Engineer: How does a small helical protein grip a site where aromatic rings lie among charged and polar side chains, spread over strands and loops? The target is a DUF3885 domain-containing protein from Bacillales, possibly a single domain of it, and the binder is a 75-residue minibinder.

Target sequence: MDYSYEEFLEDLDAGREIHFVYKNENYYMGAGTGRFMFWKFYDSASEIIGEDSKDLLRKVILDGKQIKELWNLLKIDSVFR

Starting binder: SEKDREIVRKYLVKEVASMSPEELEELMASKSDEELAEYFFELAREIAEREGLDVPSQALRPIAKAALELFRRLN

This is the structural model for those sequences.
Amino acid sequence: MDYSYEEFLEDLDAGREIHFVYKNENYYMGAGTGRFMFWKFYDSASEIIGEDSKDLLRKVILDGKQIKELWNLLKIDSVFR
Amino acid sequence: SEKDREIVRKYLVKEVASMSPEELEELMASKSDEELAEYFFELAREIAEREGLDVPSQALRPIAKAALELFRRLN
């Protein structure tokens, strides 16, 4: 049974750390100190900050598309508390 | 506190993930398992001190180990 986009939304909104792979690159999403954050592993300039999970998801664009549009191409590597 | 431990873990992961692939590869190749564990522990301790977080050394070791295991799996 595959991890669903709906499960992803719930986990992100709960402040869990989510690591995913897209085009062989590793990415991070989660709640930081006071805000939600996204960054690409090994790329210190990639950080995007959102006010909440919804704001973050709106701001994250990969190949001109939002994560919802790319969901079939993402592999969720880990979900942490 | 448990909140402080979470902050240390998040910042440790972020700090190591900010290295270039070449820097991380060199770090992982140049050190033994024991040396890498100590390196990650020292980073966690520095983060706790820098951020003014109350995390005892005994709690930093599992945090460091978990972070090292993560980066080994990713590489």

Analyst: In general, it has to bury nonpolar surface without stranding polar groups away from water. All the structures and outcomes here are computed from predictions of the interface, not measured.

Engineer: The first candidate is Ser18→Met, in binder helix 1. The starting design has no reliable placement on the target, so the serine has no contacts to report. What happens?

Analyst: Predicted binding is improved, and this becomes the working design. Met18 rests against target Trp39 and Ser44. A long, flexible, nonpolar side chain can probably cover tryptophan surface that serine cannot reach.

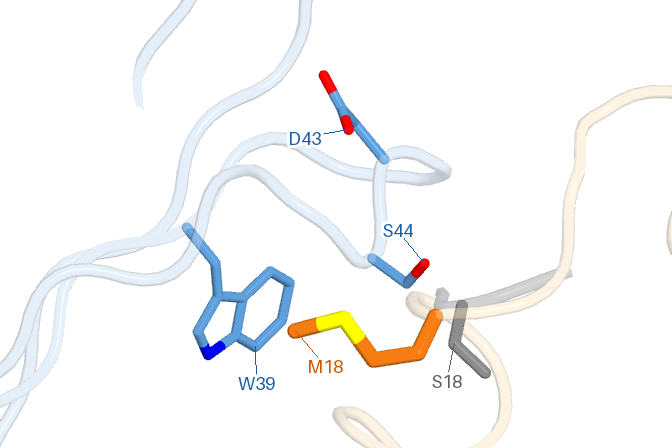
Ser18→Met beside target Trp39, Asp43 and Ser44, with the old side chain gray, the new one orange and target residues blue. Dashes in these pictures mark polar contacts in a single prediction; only those that persist from model to model count as bonds in the text.

Engineer: Next door is Ala17→Leu. The alanine touches target Trp39 and Phe41, and makes a backbone-to-backbone hydrogen bond with target Tyr42.

Analyst: That candidate is far less likely to bind, by the model, and has no dependable pose. Leucine may be too bulky where the two backbones meet. Alanine stays.

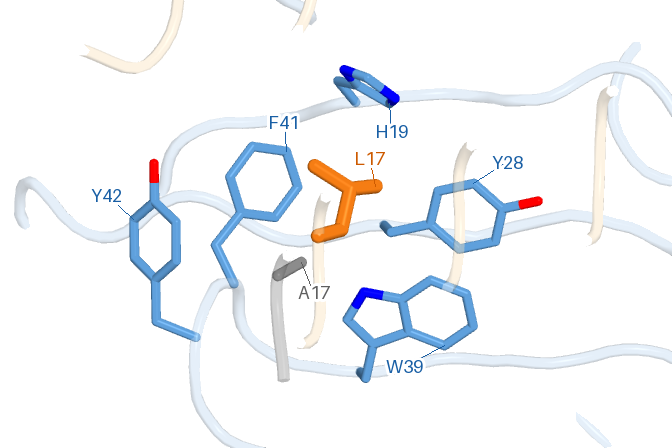
Ala17→Leu with target Trp39, Phe41 and Tyr42.

Engineer: What about Met18→Gln with Leu70→Asn? Met18 contacts target Trp39 and Ser44, while Leu70, in helix 4, contacts target His19.

Analyst: Predicted binding is sharply reduced, so neither is kept. The binder's placement becomes uncertain. Both substitutions put polar amides at nonpolar contacts, which is plausibly costly, but their effects cannot be separated.

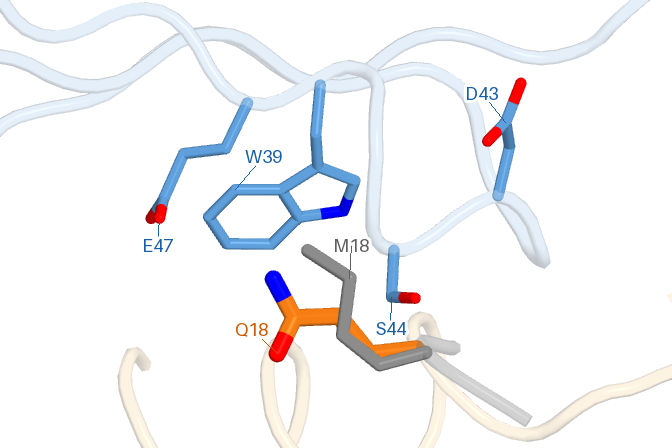
Met18→Gln with target Trp39, Asp43, Ser44 and Glu47.

Engineer: And Lys10→Met in helix 1? The lysine lies against target Glu17 and hydrogen-bonds to the backbone of target Ala31.

Analyst: Predicted binding is reduced, and the substitution is dropped. No clear pose emerges. Methionine gives up the lysine's hydrogen bonding, perhaps without fitting well enough to compensate.

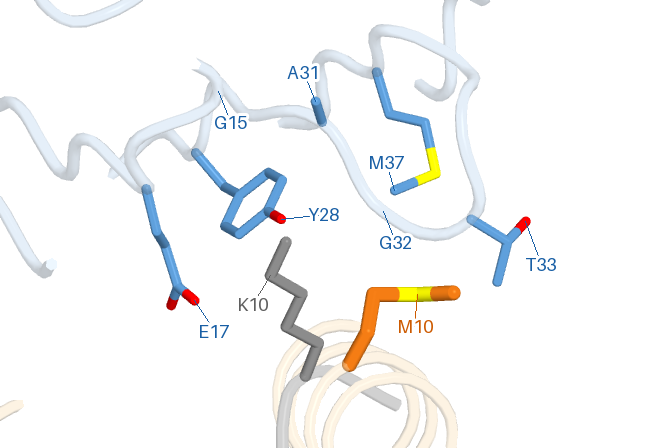
Lys10→Met near target Glu17, Ala31, Gly32 and Thr33.

Engineer: In helix 4, Leu70→Pro comes with Leu74→Ile. These leucines touch target His19 and Phe41, respectively.

Analyst: By the model, the pair is less likely to bind, so both leucines remain. The complex cannot be placed with confidence. Proline may disrupt the helix, though the isoleucine could also contribute.

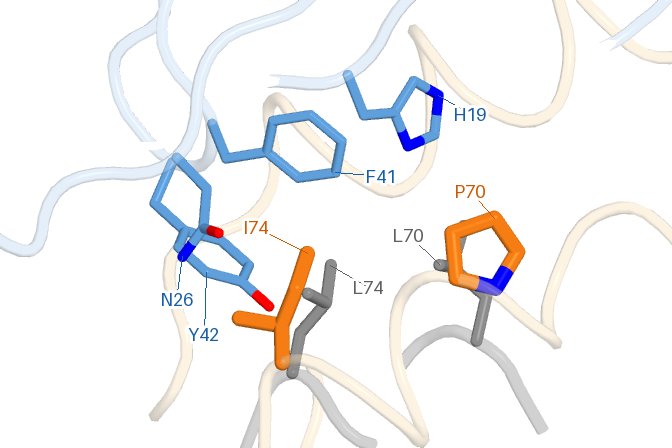
Leu70→Pro and Leu74→Ile with target His19, Asn26, Phe41 and Tyr42.

Engineer: How does Lys10→Ile fare? It replaces the same lysine that contacts target Glu17 and Ala31.

Analyst: Predicted binding is greatly improved, and Ile10 joins Met18 in the working design. It nestles against target loop residues Gly32 and Thr33. Binder Tyr11 trades its hydrogen bond to target Thr33 for packing, binder Val13 gains target Phe41, and binder Lys14 shifts its packing from target Met37 to Glu47. Since methionine does not help here, the compact, branched shape probably matters beyond simple hydrophobicity.

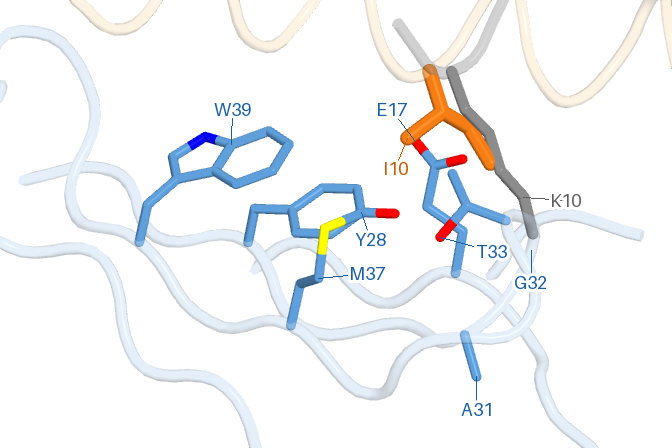
Lys10→Ile near target Glu17, Ala31, Gly32 and Thr33.

Engineer: Then Glu46→Lys with Asn75→Lys. Glu46, in helix 3, has no persistent target contact, while the terminal Asn75 touches and hydrogen-bonds to target Tyr42.

Analyst: Predicted binding is essentially unchanged, and neither is adopted. Neither lysine holds on to the target, and binder Lys14 stops packing against target Glu47. The Asn75 contacts therefore seem dispensable, at least in this pairing.

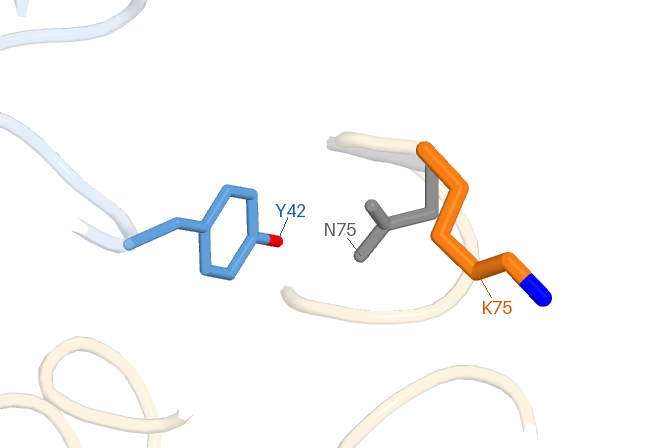
Asn75→Lys with target Tyr42.

Engineer: What does Leu24→Ile do? That leucine, in helix 2, leans on target Tyr42.

Analyst: The model makes this candidate much less likely to bind, so it is set aside. Ile24 still meets the tyrosine, but binder Lys14, Pro21 and Phe71 lose packing with target Glu47, Tyr42 and Phe41, respectively. Branching nearer the backbone may shift how the helices sit.

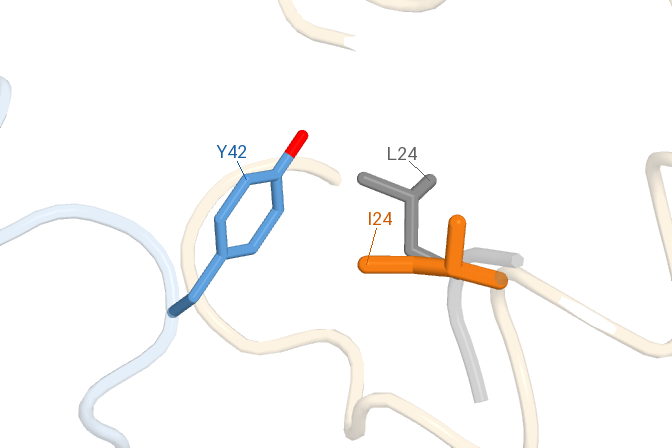
Leu24→Ile with target Tyr42.

Engineer: Next is Leu74→Phe, where the helix 4 leucine now contacts target Asn26 and Phe41.

Analyst: Predicted binding is reduced, and Leu74 stays. The ring keeps both contacts and adds target Tyr42, while binder Asn75 loses its hydrogen bond to that tyrosine. Crowding is a possible cause, since an added contact need not mean a better fit.

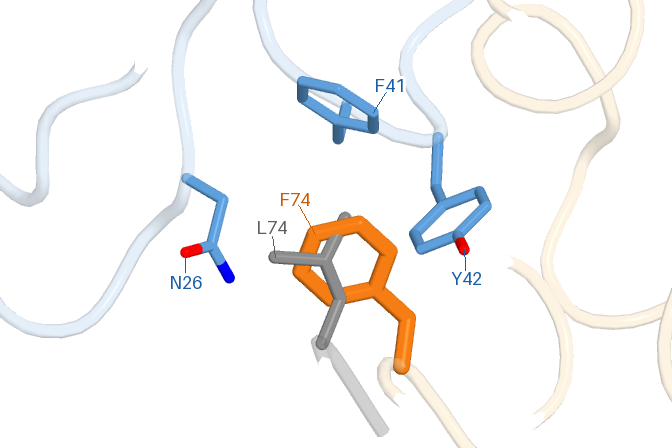
Leu74→Phe with target Asn26, Phe41 and Tyr42.

Engineer: And Ala67→Met, also in helix 4? The alanine makes no consistent contact with the target.

Analyst: Predicted binding stays about level, so the working design is as before. Met67 does not engage the target either. Binder Lys14, Pro21 and Phe71 lose the same packing as with Leu24→Ile, so those losses alone cannot explain that earlier drop.

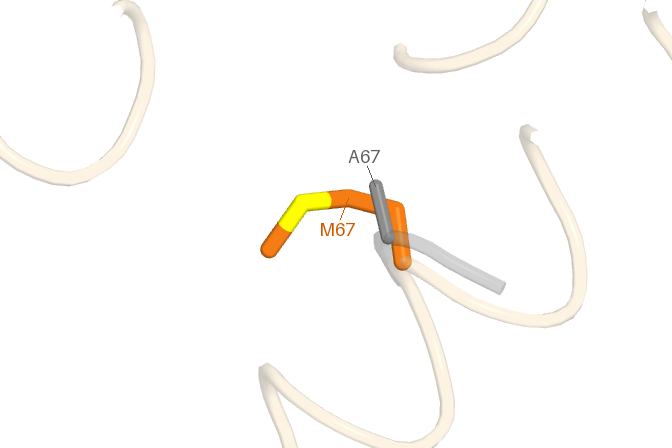
Ala67→Met, with no target residue near enough to draw.

Engineer: What about Phe71→Tyr? This helix 4 ring sits against target Phe41 and Tyr42.

Analyst: Predicted binding is strongly reduced, and phenylalanine is retained. There is no trustworthy pose to inspect, but the added hydroxyl may land where it lacks room or a hydrogen-bond partner.

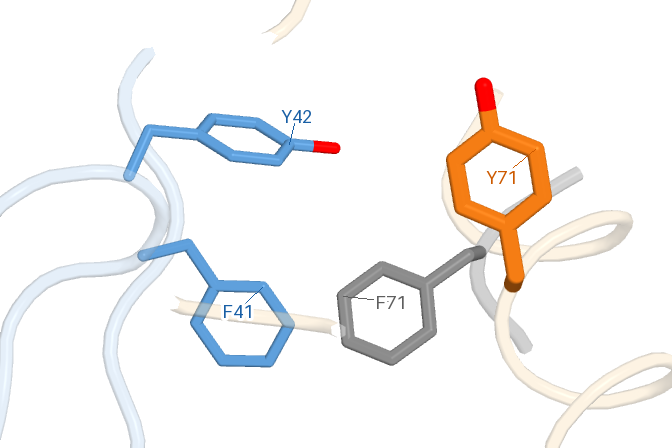
Phe71→Tyr with target Phe41 and Tyr42.

Engineer: Now Leu24→Ile and Ala67→Met come together. Leu24 touches target Tyr42, and Ala67 has no regular target partner.

Analyst: The combination is more likely to bind, by the model, and both enter the working design. Ile24 keeps target Tyr42, and Met67 stays off the target. Binder Phe71 loses target Phe41 and Tyr42, and binder Lys14 loses packing with target Glu47. These contacts do not explain the gain. As one substitution alone is very harmful and the other neutral, they may accommodate each other within the binder.

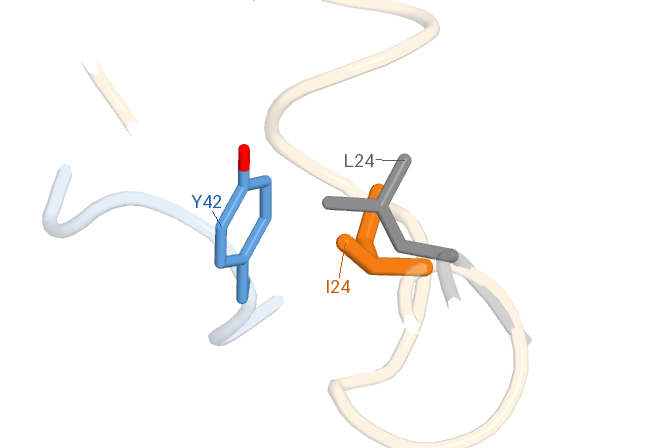
Leu24→Ile, from the paired substitution, with target Tyr42.

Engineer: How about Glu46→Lys by itself, at that helix 3 position with no lasting target contact?

Analyst: Predicted binding is about the same, and Glu46 remains. Lysine finds no steady partner either, which probably explains why reversing the charge matters so little.

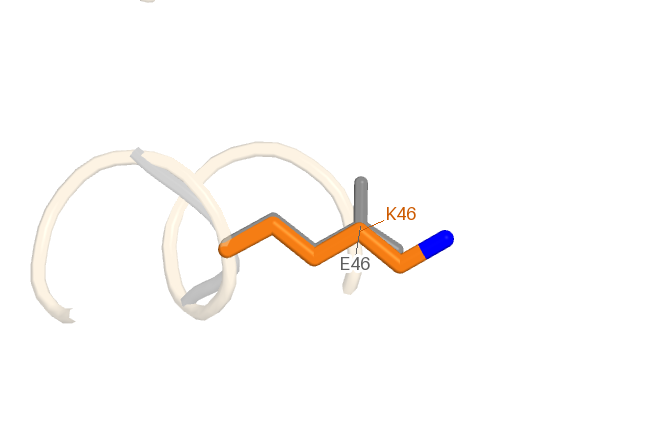
Glu46→Lys, with no target residue close enough to show.

Engineer: Then Ala17→Gly with Arg73→Phe. Ala17 touches target Trp39 and Phe41 and bonds to the Tyr42 backbone. Arg73, in helix 4, forms a salt bridge with target Asp77.

Analyst: This candidate is far less likely to bind, by the model, and is discarded. Gly17 keeps the backbone bond but loses both rings, and Phe73 replaces the salt bridge with packing. Binder Val13 gains target Tyr28 and Trp39, and binder Lys14 gains target Met37. Either substitution, or both, could be responsible.

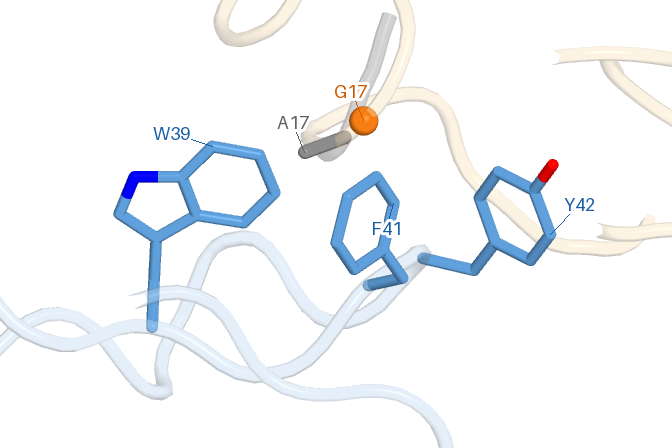
Ala17→Gly, from the paired substitution, with target Trp39, Phe41 and Tyr42.

Engineer: What happens with Val13→Arg in helix 1? The valine contacts target Phe41.

Analyst: Predicted binding is greatly reduced, so Val13 stays. Arg13 forms a salt bridge with target Glu17, binder Lys14 regains packing with target Glu47, and binder Ala17 adds a backbone hydrogen bond to target Asp43. Those gains apparently cannot pay for replacing a small nonpolar contact with a large charged group.

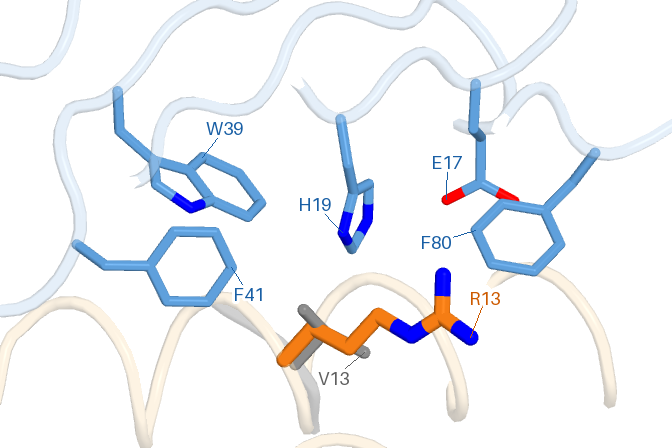
Val13→Arg with target Glu17, His19, Trp39, Phe41 and Phe80.

Engineer: And Ala17→Gly alone, removing the methyl that lies against target Trp39 and Phe41?

Analyst: Predicted binding is reduced, and alanine is kept. The backbone bond to target Tyr42 survives, the ring contacts vanish, and binder Val13 and Lys14 make the same gains as in the earlier glycine candidate. The methyl probably supplies both packing and helix stability. The steeper fall with Arg73→Phe included suggests that the arginine contributes too.

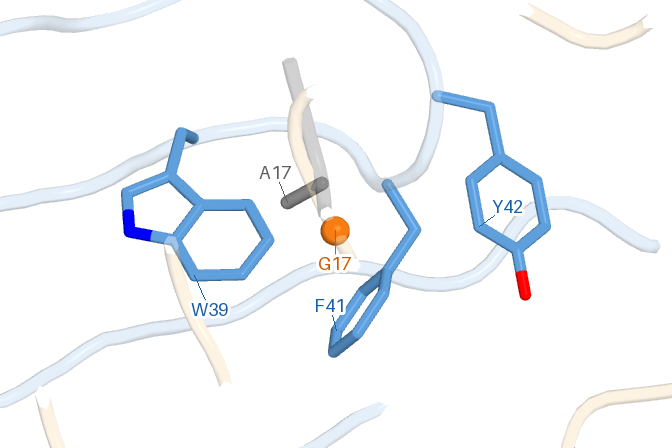
Ala17→Gly with target Trp39, Phe41 and Tyr42.

Engineer: Next, Glu2→Arg, at the start of helix 1, where the glutamate has no stable target contact.

Analyst: Predicted binding hardly moves, and the substitution is not carried forward. Arg2 also lacks a steady contact, so the position seems peripheral.

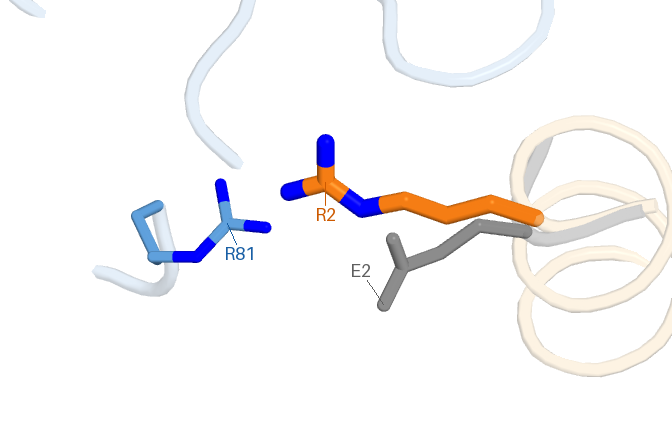
Glu2→Arg with target Arg81.

Engineer: What about Lys14→His with Ile24→Leu? Lys14, in helix 1, lies along target Trp39 and forms a salt bridge with target Glu47. Ile24 touches target Tyr42.

Analyst: By the model, this pair is less likely to bind, so neither is taken. His14 keeps the tryptophan but has a hydrogen bond in place of the salt bridge. Leu24 keeps target Tyr42, while binder Pro21 loses it. The missing charge pair may matter, but undoing the partnership of binder Ile24 and Met67 could be enough.

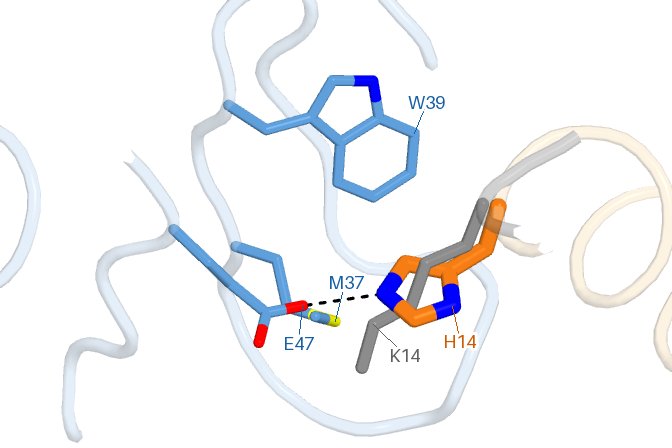
Lys14→His with target Met37, Trp39 and Glu47.

Engineer: And Ala17→Trp with Ile24→Leu? The alanine meets target Trp39, Phe41 and the Tyr42 backbone, and the isoleucine rests on that same tyrosine.

Analyst: Predicted binding is severely reduced, and the working design stands. Both positions keep their contacts, and Trp17 adds packing with target Tyr42. Binder Lys14 gains packing with target Met37 and Glu47, and binder Met18 gains a backbone bond to target Ser44. However, binder Val13, Leu70 and Leu74 lose target Phe41, His19 and Asn26, respectively. The large ring may lever those residues away, though the reversal at position 24 may share the blame.

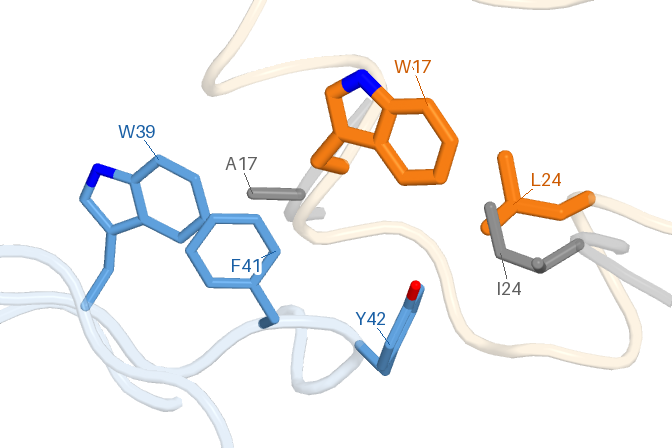
Ala17→Trp and Ile24→Leu with target Trp39, Phe41 and Tyr42.

Engineer: Which design comes out best overall?

Analyst: The one carrying Lys10→Ile, Ser18→Met, Leu24→Ile and Ala67→Met. By the model, it is far more likely to bind than the start, and its interface is predicted with confidence.

Final binder: SEKDREIVRIYLVKEVAMMSPEEIEELMASKSDEELAEYFFELAREIAEREGLDVPSQALRPIAKAMLELFRRLN

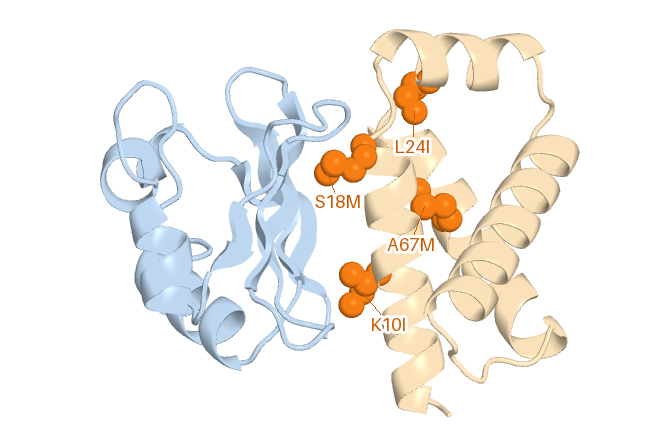
The whole final complex, with the target pale blue, the binder pale orange and side chains that differ from the start as orange spheres.

Engineer: So what does this target want from a binder?

Analyst: The predictions favor a closely fitted, mostly nonpolar face on helix 1. That means branched Ile10 against target Gly32 and Thr33, small Val13 against target Phe41, and flexible Met18 against target Trp39 and Ser44. Binder position 17 favors alanine, whose methyl touches target Trp39 and Phe41 while its backbone bonds to target Tyr42.

Around that face, binder Pro21 and Ile24 cover target Tyr42, with the isoleucine favored only alongside binder Met67. In helix 4, Leu70 meets target His19, and Leu74 meets target Asn26 and Phe41. Binder Arg9, Lys14 and Arg73 supply positive partners for target Glu17, Glu47 and Asp77, though no single substitution tests those bridges.

The predictions argue against glycine or bulk at binder position 17, arginine at 13, methionine at 10, tyrosine at 71 and phenylalanine at 74. Polar amides at 18 and 70 and proline at 70 are suspect too, on evidence from pairs only. Overall, they favor side chains of the fitting size and shape over those that merely add contacts.